Side-chain changes in a nanobody designed against a bacterial anti-sigma-factor antagonist

The surface this nanobody covers on its target, a bacterial anti-sigma-factor antagonist, is mostly helical, with some loop and strand alongside, and it mixes nonpolar side chains with polar and charged ones. All the structures and binding outcomes here come from computation, and none has been measured.

Target sequence: MAQSEITRQARQVIVKPGTDLVASMADGFREELQQVIRESPESVTIDLTGVEMVDSVGIGVMIAVYNSLAKVEGMLKVINANKNILNLFRTMRLDRHFTVEGTA

Starting nanobody: EVKLVESGGGLVQPGGSLRLSCAASGITFSNIVMAWYRQTPGKQRDLVADIGIGGSPEYGDSVKGRFTISRDNTKNTVYLQMNSLKPEDTAVYYCTAERLDPRTFRPVPLSWGQGTQVTVSS

Computed backbone of the complex, before any changes:
Amino acid sequence: MAQSEITRQARQVIVKPGTDLVASMADGFREELQQVIRESPESVTIDLTGVEMVDSVGIGVMIAVYNSLAKVEGMLKVINANKNILNLFRTMRLDRHFTVEGTA
Amino acid sequence: EVKLVESGGGLVQPGGSLRLSCAASGITFSNIVMAWYRQTPGKQRDLVADIGIGGSPEYGDSVKGRFTISRDNTKNTVYLQMNSLKPEDTAVYYCTAERLDPRTFRPVPLSWGQGTQVTVSS
């Protein structure tokens, strides 16, 4: 079932999972984001506050979201990534495709 | 539908220069990685250069220092400035937009134009 905290302001949507994005949570997370994308948002921001780990399945979900947003001219942004997650995204060169920011 | 049109190829002597252009439509140009690939007969297409959404370029080793990729988001156009051309640079050059494969995490070209021939010969 949906587990994320979702905030909507106009066509900007912030999704805060609040828990690790790993294989066991991936189907629920994917379903939540698919519903958000159906709204044709101008942007989707994934707020990684409270997320300590993202595994390869979680990254795959984010990439699928990125690809889907491109089809509706939307933008993906990832914020509040901890140092390990930020390094992972940069090593995978995901920051060349969508915005990835660390914690302030 | 993504449409990519390459231009600027031609015949040039070793040491010469060419500037390739690629006009793109059917995508949100500013939110996608753009790339140049090249292909010689009988071989697979090889990445020459790509350019991220923030404008950061990356190059294949054989062209580093000689080629410059750039993008103009107001014209939905990506460029490849090719300097110090060598006979080994002879190929058909293709531009493409890249998405990511959610399983492998590798860039995957969306579609291909017809390409533009570059021939470096004396």

Residues are numbered sequentially along each chain, not by an antibody scheme. In the starting model, the binder's CDR2 gathers around target Arg96: Asp50 and Glu58 form salt bridges with it, while Ile53 and Ser56 hydrogen-bond to it through their backbones. In CDR3, Leu100, Pro102 and Phe105 all lie against target Ile63. Each mutant is made from, and compared with, the best design so far, which I call the reference.

The first mutant is Pro102Val in CDR3, and predicted affinity increases. The proline rests on target Gly60 and Ile63, whereas the valine sits on Ile63 and Ala64. Elsewhere, binder Thr28 gains contact with target Glu73 and a hydrogen bond to the Gly74 backbone, and binder Leu100 reaches target Tyr66. Valine suits this nonpolar helix face, and removing the proline ring may let the loop settle differently. This mutant becomes the reference.

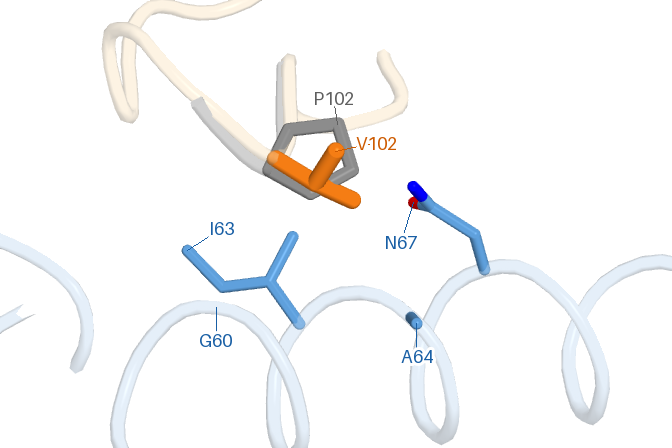
Pro102Val beside target Gly60, Ile63, Ala64 and Asn67, with the old side chain in gray, the new one in orange and target residues in blue. These views use one predicted model apiece and draw its polar contacts as dashes; the text follows the consensus of the predictions, so the two can differ.

Glu98Leu and Arg99Ser, made together in CDR3, increase predicted affinity. Before and after, position 98 only grazes target Tyr66 and His97. Arg99 brushes target Asn67, and the serine is just as loosely associated with Asn67 and Tyr66, so the contacts do not explain the gain. Uncharged residues may be easier to accommodate next to the interface, but neither mutation can be credited alone. Both are carried forward.

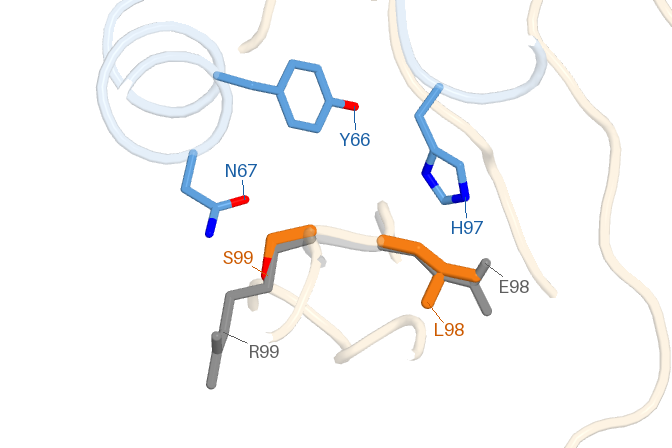
Glu98Leu and Arg99Ser with target Tyr66, Asn67 and His97.

With Val33Ala in CDR1, predicted affinity increases. The valine touches target Arg96 and His97, and the alanine keeps only His97. Meanwhile, binder Leu98 now lies against that histidine and makes a backbone hydrogen bond to target Tyr66. My reading is that the smaller side chain leaves room for CDR3 to seat more closely. Ala33 joins the reference.

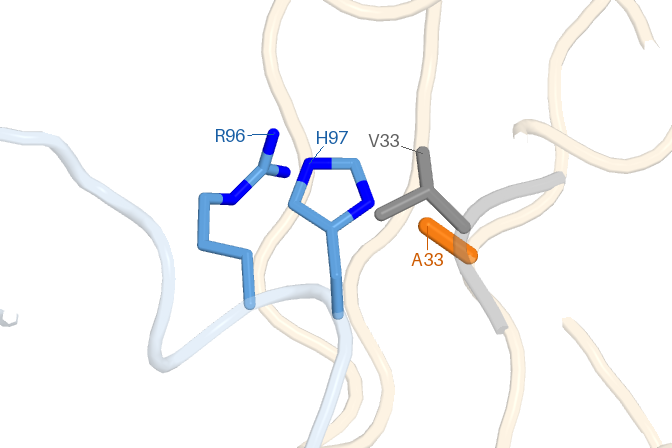
Val33Ala with target Arg96 and His97.

Phe105Val in CDR3 leaves predicted affinity about the same. The phenylalanine spans target Ser56, Ile59, Ile63 and Met92, while the valine keeps Ile63 and Met92 and adds Leu94. Binder Val102 also picks up target Gly60, and binder Asn31 hydrogen-bonds to the backbone of target Leu76. These additions may offset the reach lost with the ring. The reference keeps Phe105.

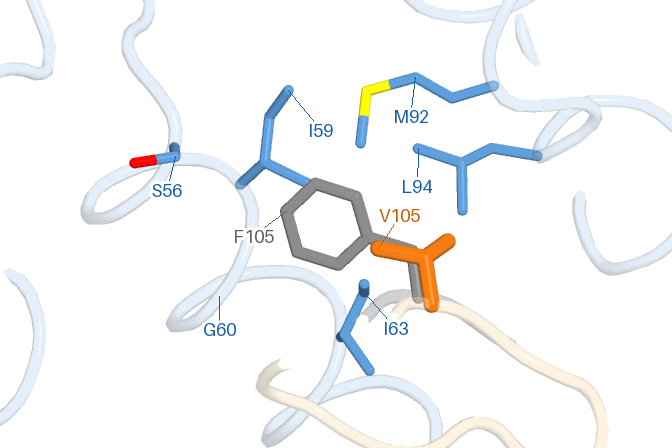
Phe105Val with target Ser56, Ile59, Gly60, Ile63, Met92 and Leu94.

For Leu110Lys, further along CDR3, predicted affinity decreases. The leucine leans on target Lys71, which the new lysine hardly reaches. The hydrogen bonds from binder Thr28 to target Gly74 and from binder Leu98 to target Tyr66 also disappear. A lysine's hydrocarbon stem is a reasonable partner for leucine, but bringing another positive charge up to it probably causes repulsion. Leu110 stays.

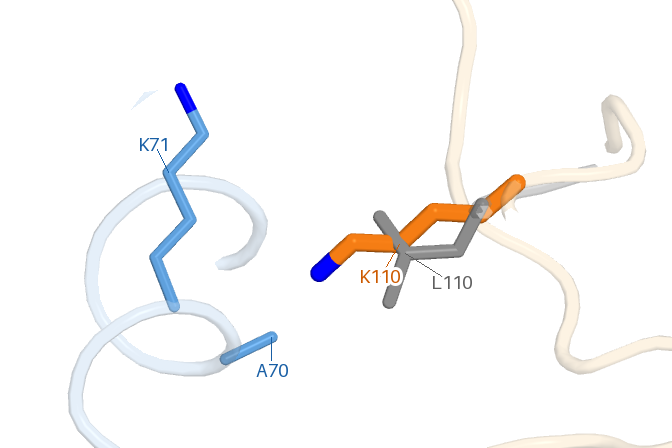
Leu110Lys with target Ala70 and Lys71.

The CDR3 mutation Leu100Ser decreases predicted affinity sharply. In the reference, the leucine nestles among target Ile63, Tyr66 and His97, with its backbone hydrogen-bonded to Asn67. The mutant cannot be placed reliably on the target, so there are no new contacts to interpret. A short, polar serine would presumably leave that space unfilled and remove a nonpolar link between two helical stretches of the target. The reference is unchanged.

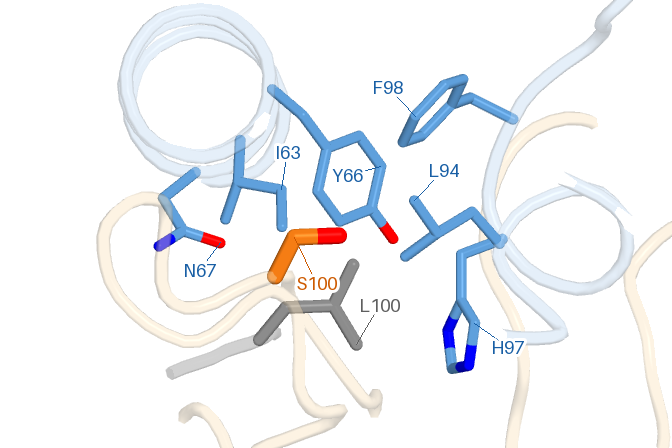
Leu100Ser, overlaid on the reference pose, with target Ile63, Tyr66, Asn67, Leu94, His97 and Phe98.

Combining Asp50Gln and Ile53Gln in CDR2 gives a large decrease in predicted affinity. The neutral Gln50 loses the salt bridge to target Arg96. Ile53 has a backbone-to-backbone hydrogen bond with that arginine and lies across target Arg96, His97 and Phe98, whereas Gln53 keeps only Phe98 and bonds to the target's Leu76 backbone.

The binder appears to shift as well. Its Asn31, Ile32 and Ala33 gain contacts with target Gly74, Ala70 and Tyr66, respectively, while its Thr28, Ser56 and Leu110 lose their links to target Gly74, Arg96 and Lys71. Loosening the hold on Arg96 is a likely cause of the decrease, though the two mutations cannot be separated. Neither is kept.

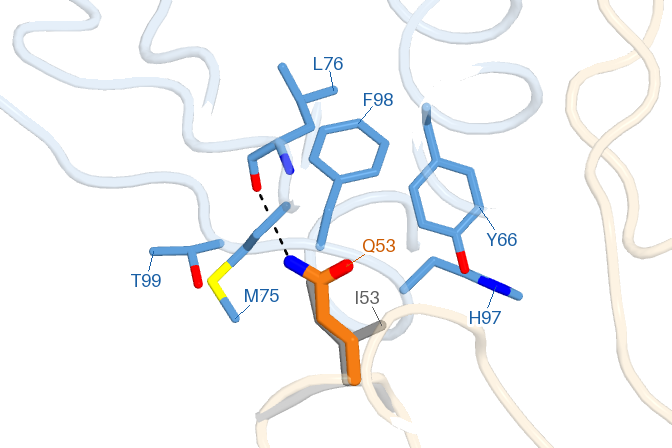
Ile53Gln, with the reference binder overlaid on the mutant's pose, beside target Tyr66, Met75, Leu76, His97, Phe98 and Thr99.

When Glu58Gly in CDR2 is paired with Leu100Ile in CDR3, predicted affinity decreases. Glycine gives up the glutamate's salt bridges to target Arg93 and Arg96 and retains only a faint contact with Arg96. Isoleucine keeps the leucine's partners, target Ile63, Tyr66, His97 and Asn67. The visible loss is at position 58, but a more flexible backbone there or a differently branched side chain at 100 could also contribute. The reference takes neither.

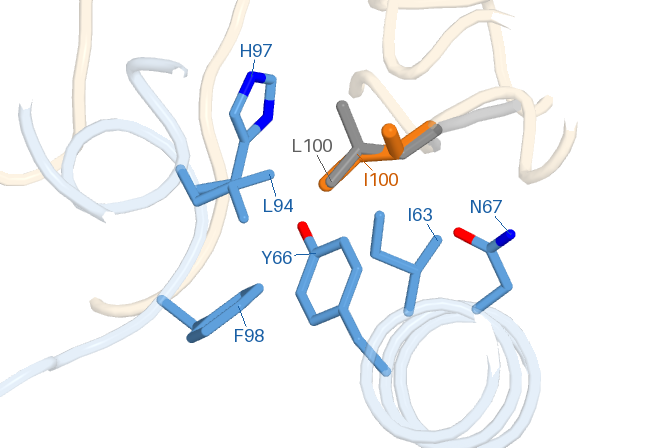
Leu100Ile with target Ile63, Tyr66, Asn67, Leu94, His97 and Phe98.

Thr28Leu in CDR1 has little effect on predicted affinity. The threonine touches target Glu73 and hydrogen-bonds to the backbone of Glu73 and Gly74. Leucine has no hydroxyl for those bonds, but it rests against Glu73 and Met75, and the backbone of binder Ile27 gains a hydrogen bond to Glu73. This looks like an even trade, and Thr28 is retained.

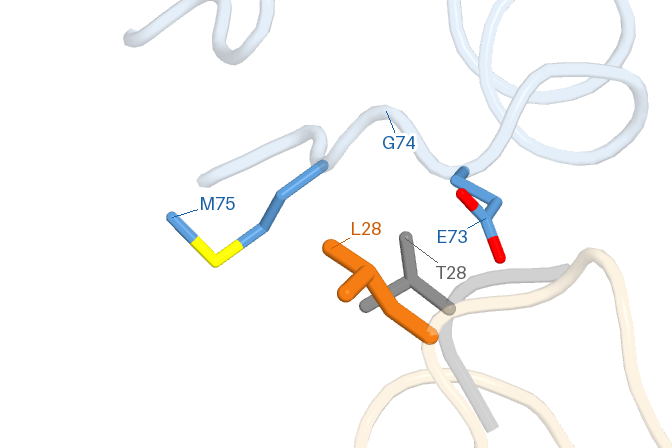
Thr28Leu with target Glu73, Gly74 and Met75.

A mutant carrying Ile32Ala in CDR1 and Glu58Ile in CDR2 shows decreased predicted affinity. Ile32 skims target Tyr66, Ala70 and His97, and alanine skims only Tyr66. Ile58 still lies against target Arg96 but cannot form the salt bridges to it and Arg93. The lost charge pairs are the more conspicuous change, yet this mutant alone cannot say which mutation matters. Both are set aside.

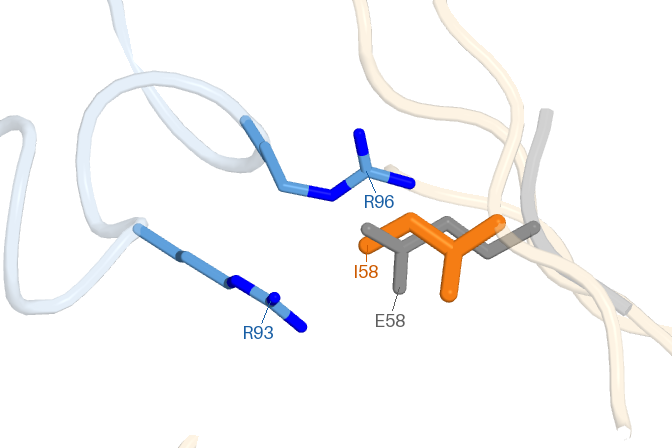
Glu58Ile in the double mutant, with target Arg93 and Arg96.

Leu98Ile in CDR3 decreases predicted affinity. Either isomer contacts target His97 and makes the backbone hydrogen bond to Tyr66. The differences lie elsewhere: binder Pro107 comes away from target His97, and binder Asn31 gains a hydrogen bond to the backbone of target Leu76. Branching closer to the backbone may alter how CDR3 folds around the histidine. Leu98 remains in the reference.

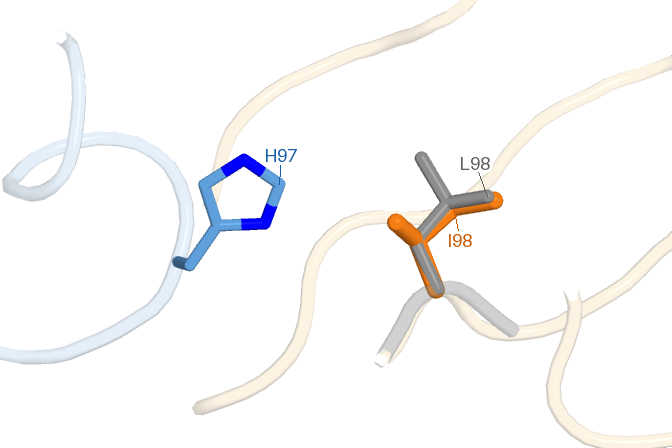
Leu98Ile with target His97.

With Gly52Trp in CDR2 and Val102Phe in CDR3, predicted affinity decreases steeply. In the reference, Gly52 just meets target Arg96, and Val102 sits on target Ile63 and Ala64. The modelling gives no trustworthy arrangement for the mutant complex. Each mutation puts a large ring where a much smaller residue faces the target, so crowding at either site is plausible. Neither goes forward.

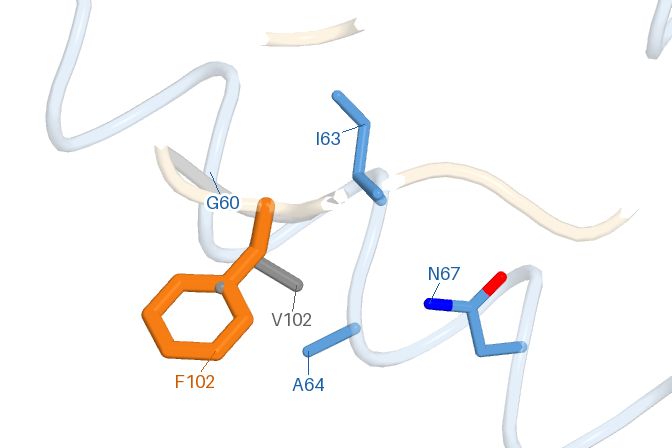
Val102Phe with target Gly60, Ile63, Ala64 and Asn67.

After Pro57Ser in CDR2, predicted affinity is essentially unchanged. Proline and serine each make only glancing contact with target Arg96, which suggests that this side chain contributes little, even though its neighbors in the binder engage the arginine. The reference keeps the proline.

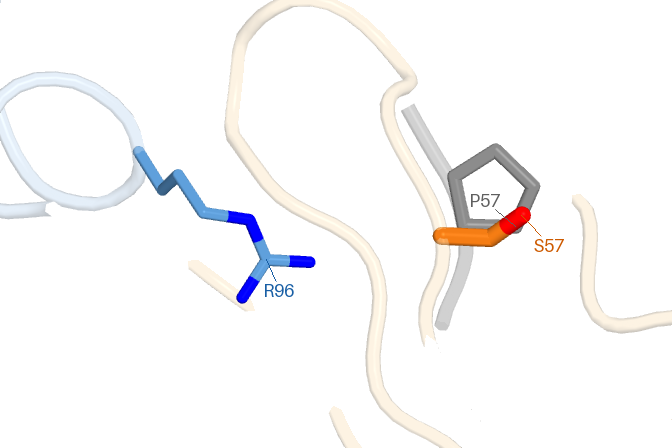
Pro57Ser with target Arg96.

Asn31Leu in CDR1 brings a decrease in predicted affinity. Both side chains rest on target Met75, but binder Thr28 loses its hydrogen bond to the target's Gly74 backbone, while the backbone of binder Ile27 gains one to target Glu73. A similar exchange costs nothing evident in Thr28Leu, so it is an incomplete explanation. The polar amide may simply suit this part of the loop better. Asn31 stays.

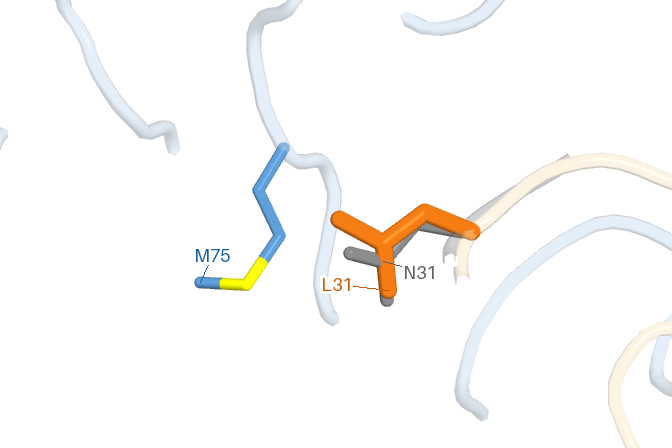
Asn31Leu with target Met75.

Glu58Ile on its own leaves predicted affinity about level. The salt bridges to target Arg93 and Arg96 go, but isoleucine lies against both arginines, whose long side chains may offer enough nonpolar surface to compensate. This points to Ile32Ala, alone or in combination, as the source of the earlier decrease with that pair. It also suggests that lost charge is not enough to explain the mutant containing Glu58Gly, which loses side-chain packing too. The reference retains Glu58.

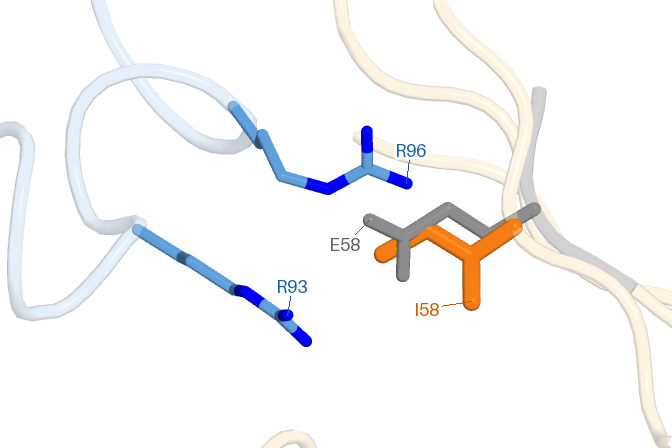
Glu58Ile as a single mutation, with target Arg93 and Arg96.

Together, Gly52Ile in CDR2 and Ser99Val in CDR3 greatly decrease predicted affinity. The original residues are only lightly engaged, Gly52 with target Arg96 and Ser99 with target Tyr66 and Asn67, and the mutant's position on the target is too uncertain to read. Both mutants that enlarge position 52 fare very badly, which would fit a shortage of room beside Arg96. Each carries a second mutation, however, so that remains an inference. The reference stands.

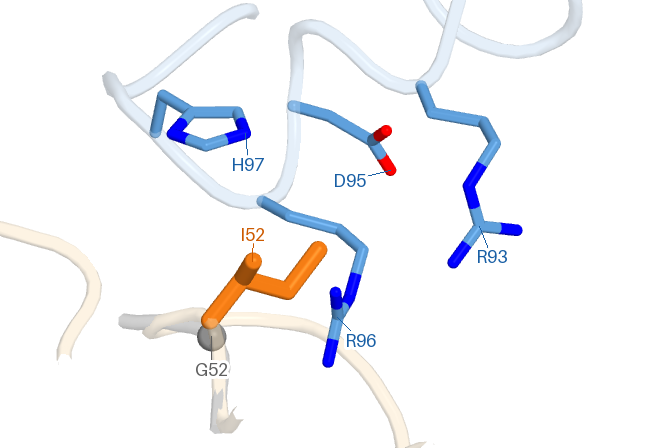
Gly52Ile, overlaid on the reference pose, with target Arg93, Asp95, Arg96 and His97.

Ala33Gln in CDR1 plus Asp101Trp in CDR3 produces a large decrease in predicted affinity. Ala33 sits against target His97 and Asp101 scarcely reaches target Ile63, while no dependable model of the mutant complex emerges. Since trimming position 33 from valine to alanine helps, glutamine may be too long there, although the bulky tryptophan or the lost aspartate could equally disturb CDR3. Neither mutation is adopted.

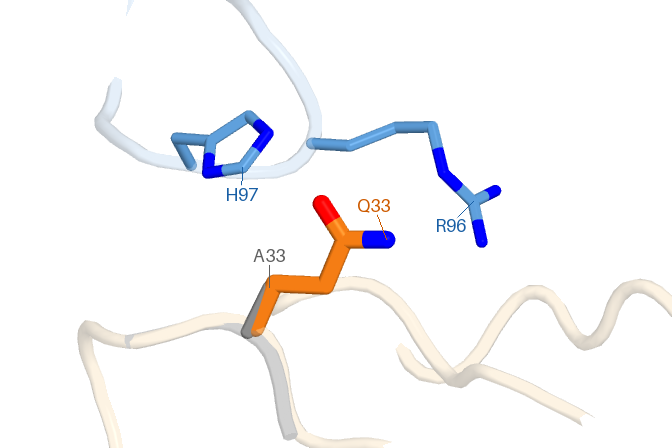
Ala33Gln with target Arg96 and His97.

In the CDR1 mutant Ile32Thr, predicted affinity decreases. Isoleucine makes marginal contact with target Tyr66, Ala70 and His97, and threonine only with Tyr66. Such light contacts explain little. Taken with the mutant containing Ile32Ala, the result suggests that a larger nonpolar side chain helps here, perhaps by supporting the loop's shape. Ile32 is kept.

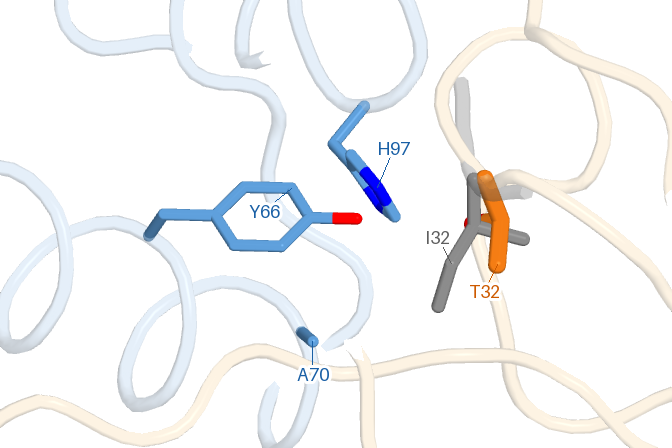
Ile32Thr with target Tyr66, Ala70 and His97.

The best design of the series carries Val33Ala, Glu98Leu, Arg99Ser and Pro102Val. Its predicted affinity is far higher than that of the starting nanobody, and its interface is modelled with confidence.

Final nanobody: EVKLVESGGGLVQPGGSLRLSCAASGITFSNIAMAWYRQTPGKQRDLVADIGIGGSPEYGDSVKGRFTISRDNTKNTVYLQMNSLKPEDTAVYYCTALSLDVRTFRPVPLSWGQGTQVTVSS

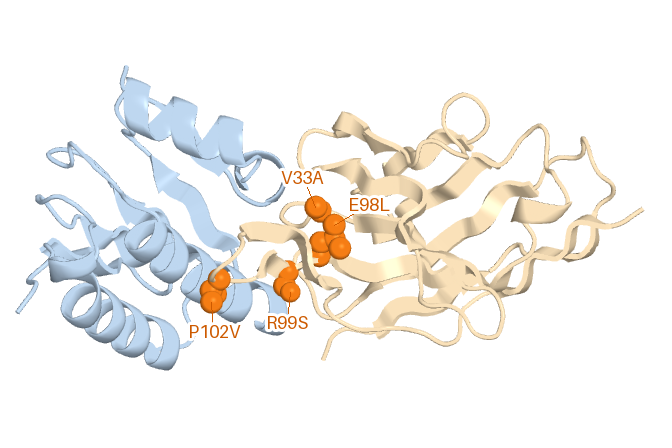
The whole final complex, with the target in pale blue, the binder in pale orange and the side chains that differ from the start as orange spheres.

For this target, the predictions favor a binder that surrounds target Arg96 with CDR2 and covers target Ile63, Tyr66 and His97 with nonpolar CDR3 side chains. In CDR2, that means keeping the acidic Asp50 and the nonpolar Ile53, which are tested only as a pair. In CDR3, it means leucine at 100, valine over proline at 102, leucine over isoleucine at 98 with serine beside it at 99, and leucine at 110 against target Lys71. In CDR1, they favor asparagine at 31, a sizeable nonpolar residue at 32 and a small one at 33.

The binder has more latitude at 28, 57, 58 and 105, where leucine, serine, isoleucine and valine, respectively, each leave predicted affinity about the same. The predictions argue against a small polar residue at 100, a positive charge at 110, and glutamines at both 50 and 53. On the less direct evidence of double mutants, they also discourage adding bulk at binder positions 33 and 52, which face target His97 and Arg96.